A MoaD/ThiS family protein from Bacillota poses an awkward chemical problem. The site in question combines hydrophobic side chains on its strands with loops rich in glycine and proline, plus some positive charge. A binder has to cover the greasy parts while satisfying polar groups that would otherwise face water. Here we follow a helical minibinder of 73 residues through rounds of mutation, each compared with the best design so far, the current lead. All structures and effects on binding are a model's predictions, and none is measured.

Target sequence: MQVIAYPPFDALLGAREITLPLQDITLWELLQALAREHPDFARELPREAGDEALRSRLLPLGAGHVYSVRDVLPAGGTVKLFPPVAGG

Starting binder: QSFLEKIKEKVKKRVAKDDEDAAVLLDIFLNAAEKITDKKEILYNLYEFFKIYLGDDKPDKLEKLKEVLKEFA

Predicted structure:
């Protein structure tokens, strides 16, 4: 899996691009893997796997759509971490 | 055809044409912008939102976005 982090998530993860040796995982599992390594990033995630709560803090983009927390990610795919609409 | 629909068509055609994720971001922004009545506020916020995505990596697309938005200013 490859992750592309847009501001402010690049600062929270310490890199713009991250490669993880993970496959057959959900979006939520990917976010939890990142959170385990990065406490500042973990604070931006909701406590529970919920699309509405997540999308108010982070838009997980890829393959022409916004991933659900329960979506299984494409093998070798890229997930873009983008901030929600400014001010809202 | 509304102001937002005109923006959607022009930005999609000139900035997001070959980028599915940019098109998704555009739809998300414009849906959130339905409550905003000040056209200058819409244009400013659209530019700042897409600048995050385009950044320094795609200066040609960022310049095209700027050109498109000038047509509405």
């Amino acid at each position: 899996m490859q992750v592309i982090a847009y501001p402010p998530f690049d600062a929270l993860l310490g890199a713009r691009e991250i490669t993880l040796p993970l496959q057959d995982i959900t979006l939520w599992e990917l976010l939890q893997a990142l959170a385990r390594e990065h406490p500042d990033f973990a604070r931006e995630l909701p406590r529970e796997a919920g699309d509405e709560a997540l999308r108010s803090r982070l838009l997980p983009l890829g393959a022409g759509h916004v991933y659900s927390v329960r979506d299984v990610l494409p093998a070798g795919g890229t997930v873009k971490l983008f901030p929600p609409v400014a001010g809202g | 055809q509304s102001f937002l629909e005109k923006i959607k068509e022009k930005v999609k055609k000139r900035v997001a044409k070959d980028d599915e994720d940019a098109a998704v971001l555009l739809d998300i922004f414009l849906n959130a912008a339905e409550k905003i009545t000040d056209k200058k506020e819409i244009l400013y916020n659209l530019y700042e939102f897409f600048k995050i995505y385009l950044g320094d990596d795609k200066p040609d697309k960022l310049e095209k976005l700027k050109e498109v938005l000038k047509e509405f200013a």

Initially, the binder's second helix lies against target Leu59, Leu61, Phe82, Val85 and the loop around Gly64. Its third helix meets target Tyr6, Arg16 and the stretch from Lys80 to Val85. Mutations always refer to the binder.

## Round 1: position 25

Could Leu25Phe boost the binder's predicted affinity?

Result: No, it likely reduces binding sharply.

Leu25, on the second helix, nestles against target Leu61 and Phe82. With phenylalanine, the model cannot place the binder reliably. The rigid ring may be too bulky for this spot.

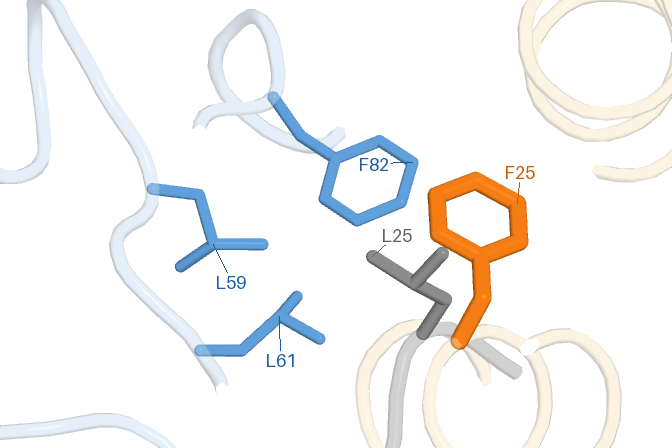
Leu25Phe near target Leu59, Leu61 and Phe82, with the old side chain gray, the new one orange and target residues blue. Throughout, dashed lines are the polar contacts of just the one model drawn; the text counts only contacts that most of the models share.

## Round 2: positions 20 and 52

Does Glu20Asn + Ile52Met sacrifice predicted binding strength?

Result: Yes, modelled strength falls.

Asn20 only grazes target Gly64, where glutamate rested. On the third helix, Met52 keeps target Pro83 and reaches Tyr6 and Pro7, but gives up isoleucine's contact with Phe82. Binder Phe49 also loses that ring. Poorer coverage of it could explain the drop, though either mutation may contribute.

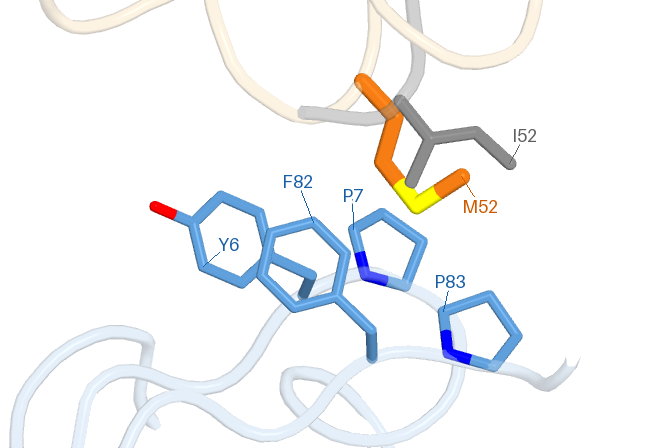
Ile52Met beside target Tyr6, Pro7, Phe82 and Pro83.

## Round 3: positions 13 and 32

Does Lys13Glu + Ala32His leave the target bound more firmly in the model?

Result: Yes, more firmly, and this variant becomes the current lead.

Position 13, on the first helix, makes no lasting target contact either way. His32 meets target Val85 as alanine did, perhaps covering more of it. Binder Val24 gains target His65, and Ile52 gains target Tyr6. Neither mutation can be credited alone.

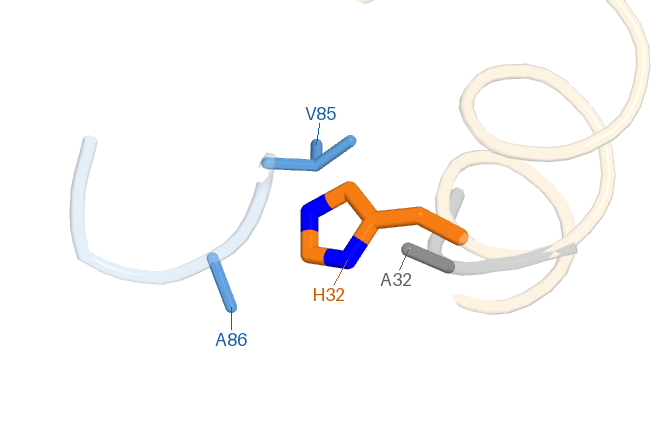
Ala32His next to target Val85 and Ala86.

## Round 4: positions 25 and 29

Going by the predictions, would I regret ordering Leu25Ala + Phe29Tyr?

Result: Probably; computed binding gets much worse.

Ala25 still touches target Phe82 but no longer reaches Leu61. Phe29 only brushed target Val85, whereas Tyr29 hydrogen bonds to the backbone of target Pro83 and Pro84. A hydrophobic gap at 25 may outweigh those bonds, but the two effects are not separated.

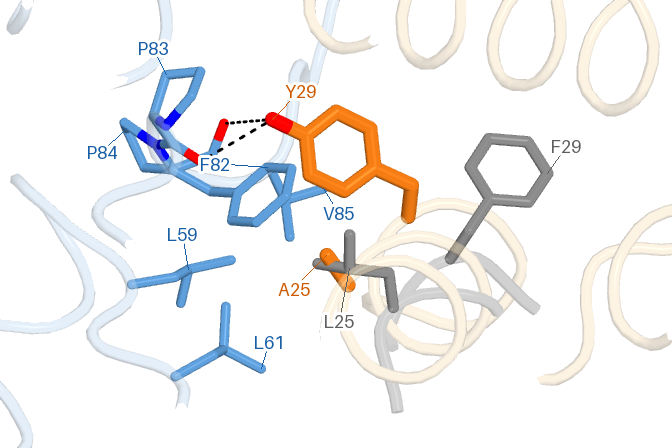
Leu25Ala + Phe29Tyr with target Leu61, Phe82, Pro83, Pro84 and Val85.

## Round 5: position 20

Is Glu20Pro predicted to bind better or worse than the current lead?

Result: Neither, it's about the same.

Glu20 lies against target Ala63 and Gly64, and proline keeps only Gly64. The charge seems dispensable, and proline is often tolerated near the start of a helix. The lead stays.

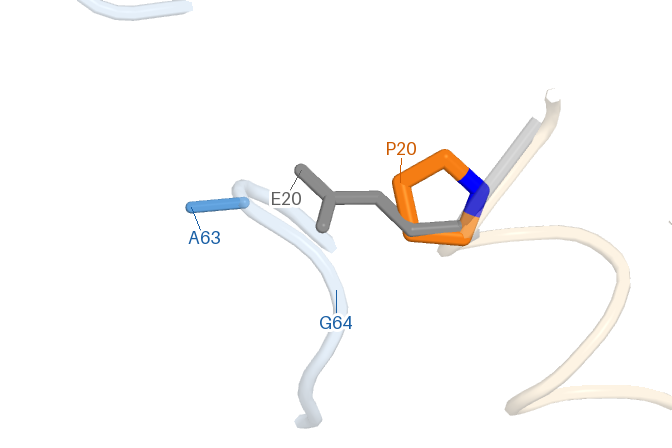
Glu20Pro by target Ala63 and Gly64.

## Round 6: position 52

Does Ile52Trp improve modelled recognition of the target?

Result: No, predicted recognition worsens greatly.

Tryptophan retains target Phe82 and Pro83 but loses Tyr6. Contacts shift along the second helix too, with His32 leaving target Val85. The large ring may be nudging the whole binder out of position.

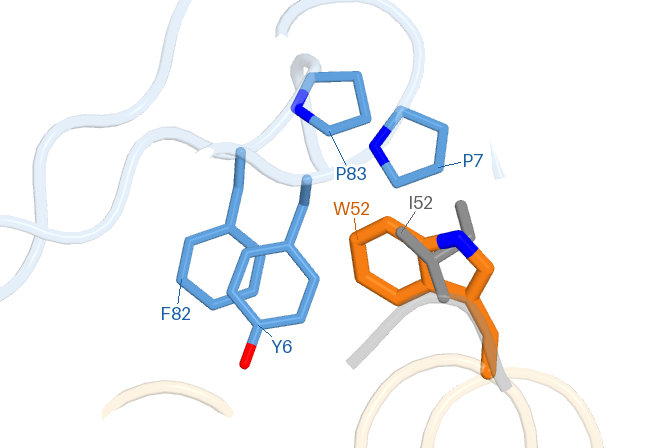
Ile52Trp among target Tyr6, Pro7, Phe82 and Pro83.

## Round 7: position 49

Could Phe49Tyr raise the computed affinity?

Result: Yes, it likely boosts binding, and it joins the current lead.

On the third helix, Phe49 covers target Phe82 and Val85. Tyrosine keeps both, adds target Pro84 and hydrogen bonds to the backbone of Pro83. Proline's carbonyl can accept a bond from the new hydroxyl, which plausibly explains the gain, even though the contacts with target His65 and Tyr6 from round 3 fade.

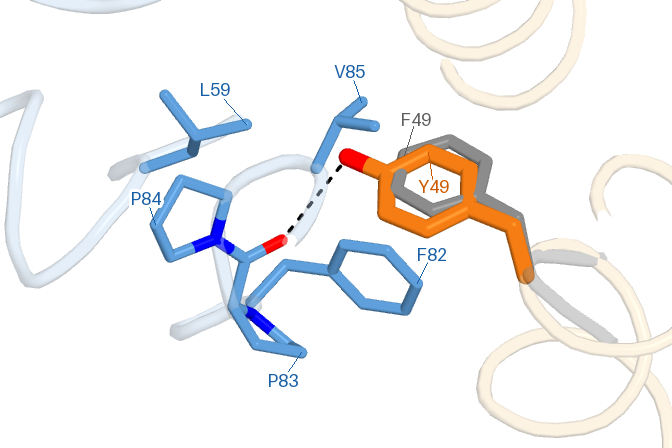
Phe49Tyr against target Phe82, Pro83, Pro84 and Val85.

## Round 8: position 21

Does Asp21Glu cost any predicted strength?

Result: No, modelled strength is preserved, and the lead is unchanged.

Asp21 touches target Gly62, forms a salt bridge with Lys80 and hydrogen bonds to the Gly64 backbone. Glutamate does all this and also reaches target Leu61 and the Ala63 backbone, while binder Val24 loses Gly64. Either acid seems able to do the job.

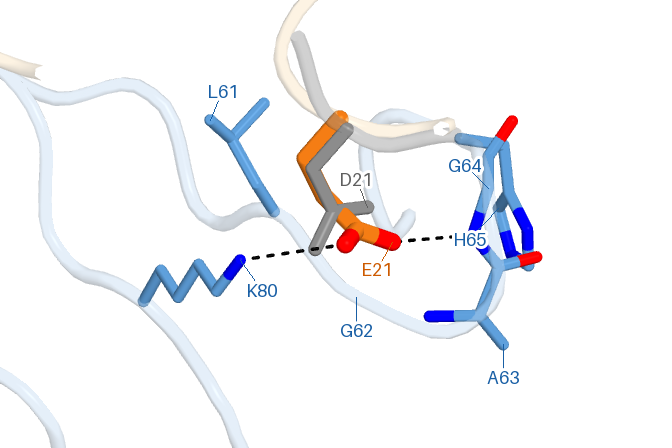
Asp21Glu with target Leu61, Gly62, Ala63, Gly64 and Lys80.

## Round 9: position 24

With Val24Met, does the model hold the target more firmly?

Result: No, less firmly.

Val24 touches just target Gly64, while methionine also spreads over Leu61, His65 and Val66. The extra contact does not explain the decline, although immobilizing a flexible side chain may carry a cost.

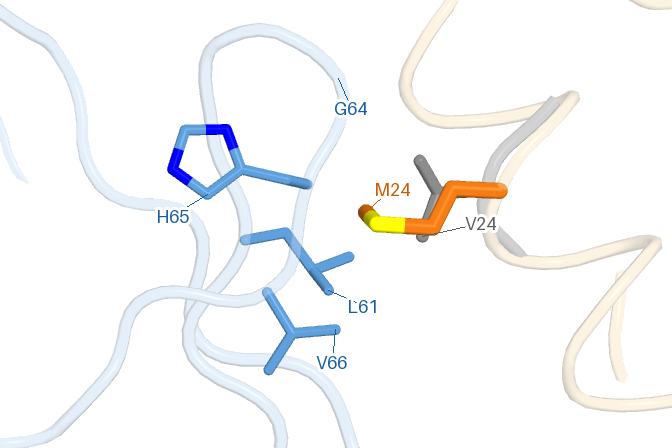
Val24Met alongside target Leu61, Gly64, His65 and Val66.

## Round 10: positions 20 and 35

Is Glu20Asp + Lys35Gly an order I'd regret, judging by computed binding?

Result: Not really; predicted binding is about level, so the lead stands.

The shorter Asp20 only skims target Gly64, and Gly35 gives up lysine's faint contact with target Gly88. Both positions appear peripheral.

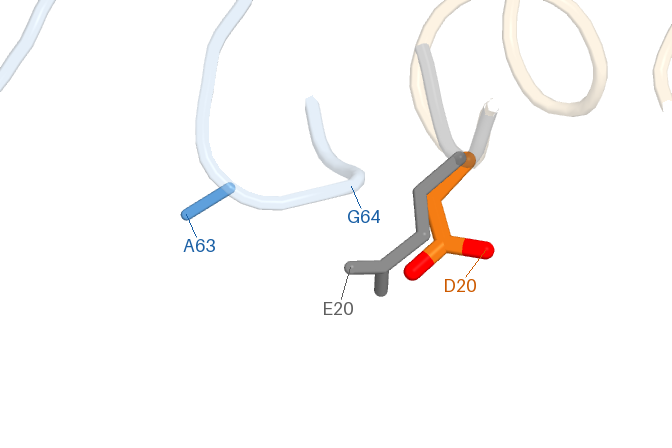
Glu20Asp near target Ala63 and Gly64.

## Round 11: positions 29 and 35

Should we expect Phe29Met + Lys35Arg to bind better or worse?

Result: Worse; predicted binding drops.

Met29 rests on target Val85, as Phe29 does in the current lead, and Arg35 loses the glancing contact with target Gly88. These contacts explain little. Since position 35 tolerated glycine, losing the ring at 29 is a plausible but unproven cause.

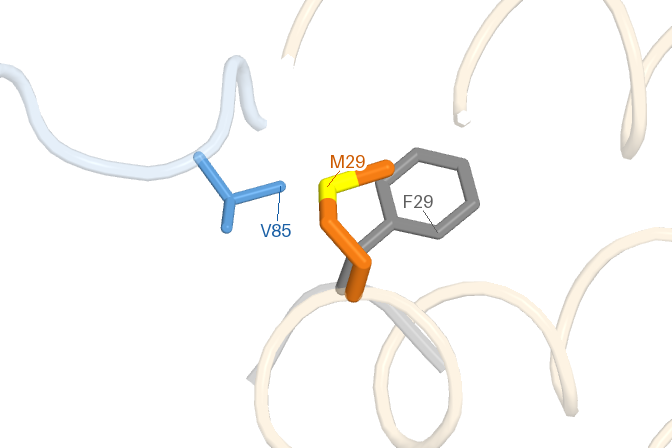
Phe29Met beside target Val85.

## Round 12: positions 21 and 57

Does Asp21Ser + Asp57Gln sharpen predicted recognition?

Result: No, modelled recognition worsens.

Ser21 hydrogen bonds to target Lys80 but loses the salt bridge and the hold on Gly62 and Gly64. Gln57 trades a salt bridge with target Arg16 for a slight touch. Removing acids that face positive charges probably hurts, though each one's share is unknown.

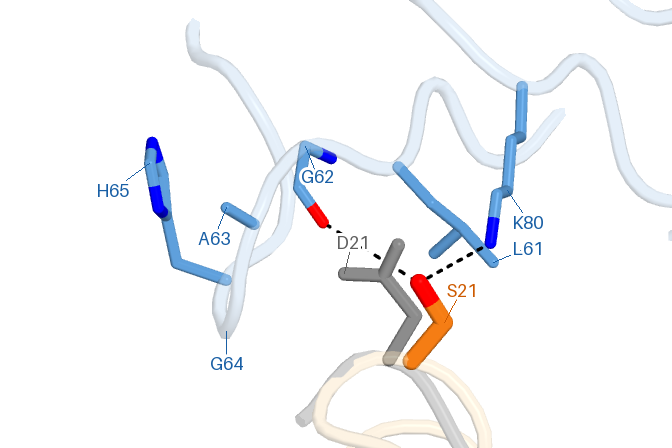
Asp21Ser with target Gly62, Gly64 and Lys80.

## Round 13: position 29

Could Phe29Pro strengthen binding in the model?

Result: No, it likely weakens binding a great deal.

Proline hardly reaches target Val85, which phenylalanine covered. It also lacks the backbone NH needed in mid-helix, so it may distort the helix carrying much of the interface.

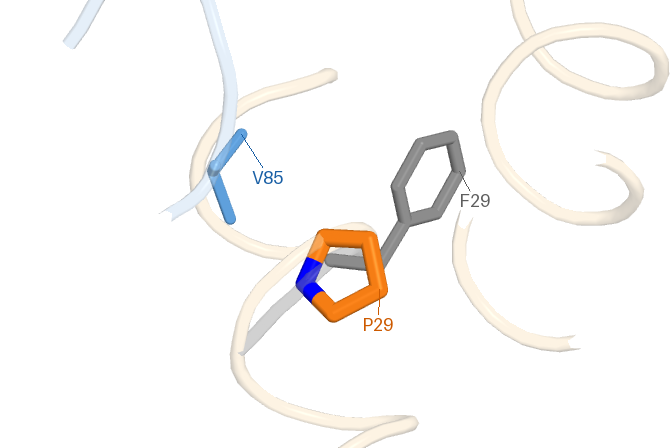
Phe29Pro next to target Val85.

## Round 14: positions 49 and 53

Does Tyr49Arg + Tyr53Val give up computed strength?

Result: Yes, predicted strength falls steeply.

Arg49 hydrogen bonds to the backbone of target Pro84, but loses tyrosine's hydrophobic contacts and its bond to Pro83. Val53 keeps target Phe82 while losing Tyr6 and the hydrogen bond to Lys80. Removing both rings probably leaves the hydrophobic patch poorly covered.

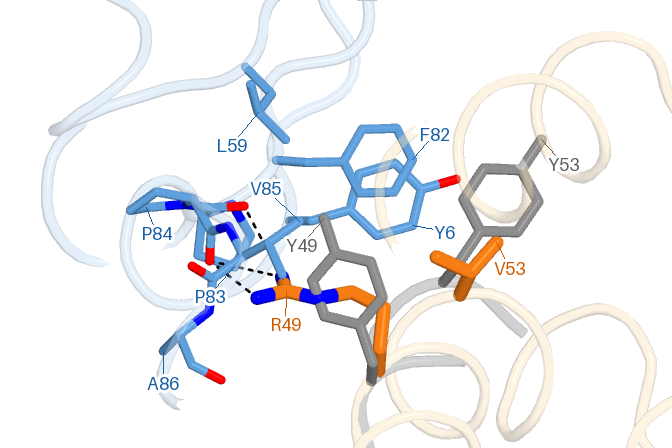
Tyr49Arg + Tyr53Val facing target Tyr6, Phe82, Pro83, Pro84 and Val85.

## Round 15: position 29

Is Phe29Trp expected to grip the target more firmly?

Result: No, about as firmly in the model, and Phe29 stays.

Tryptophan makes only light contact with target Val85. Meanwhile, binder Asn45 and His32 hydrogen bond to the backbone of target Ala86 and Gly87 respectively, and Ile36 meets target Gly88. These gains along the tail may offset the loss.

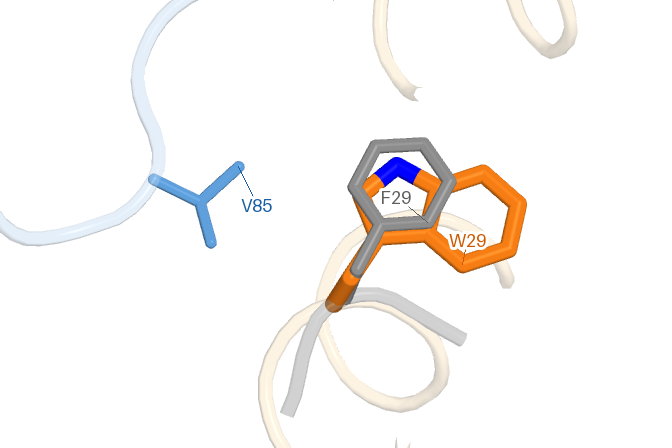
Phe29Trp by target Val85.

## Round 16: positions 53 and 56

Would the predictions make me regret choosing Tyr53Phe + Asp56Asn?

Result: Probably; modelled binding gets far worse.

Phe53 still meets target Tyr6 and Phe82 but has no hydroxyl to bond with Lys80. Asn56 stays against target Arg16 without aspartate's salt bridge. Polar pairing appears to matter even when the shapes are kept, though either loss could dominate.

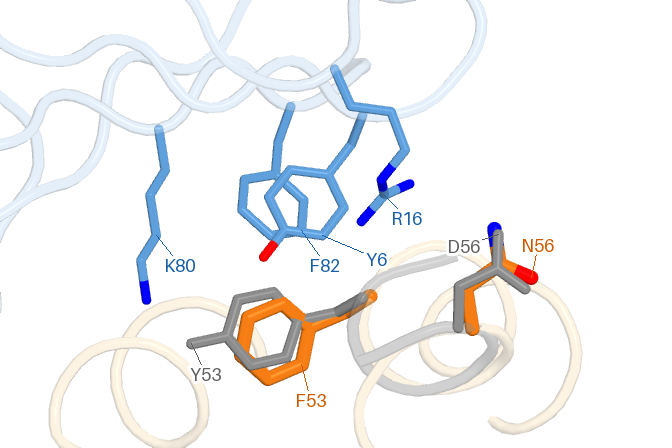
Tyr53Phe + Asp56Asn with target Tyr6, Arg16, Lys80 and Phe82.

## What the target wants

The best design carries Lys13Glu + Ala32His + Phe49Tyr. It is predicted to bind far better than the starting binder, with a confidently modelled interface.

Final binder: QSFLEKIKEKVKERVAKDDEDAAVLLDIFLNHAEKITDKKEILYNLYEYFKIYLGDDKPDKLEKLKEVLKEFA

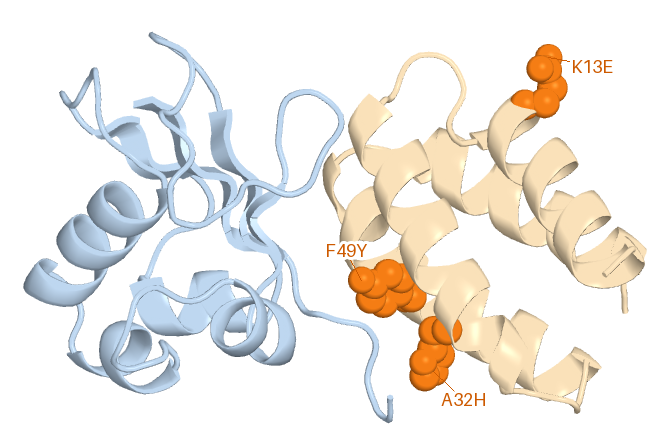
The final complex, with the target pale blue, the binder pale orange and side chains that differ from the start as orange spheres.

The predictions favor closely fitted hydrophobic side chains around target Phe82: leucine at binder position 25 and isoleucine at 52. Nearby, they favor valine at 24 and phenylalanine or tryptophan at 29. Ile28, against target Leu59, is untested, and His32 is supported only together with Glu13.

They also favor tyrosines at 49 and 53, whose rings cover hydrophobic surface while their hydroxyls reach the target's Pro83 backbone and Lys80. Aspartate or glutamate at 21 pairs with target Lys80, and aspartates at 56 and 57 pair with target Arg16. The evidence for Tyr53 and for keeping these charges comes from paired mutations.

Positions 20 and 35 look more forgiving. The changes to avoid, according to the model, are bulky rings at 25 or 52, methionine at 24, proline at 29, and stripping away the polar partners of the target's positive charges.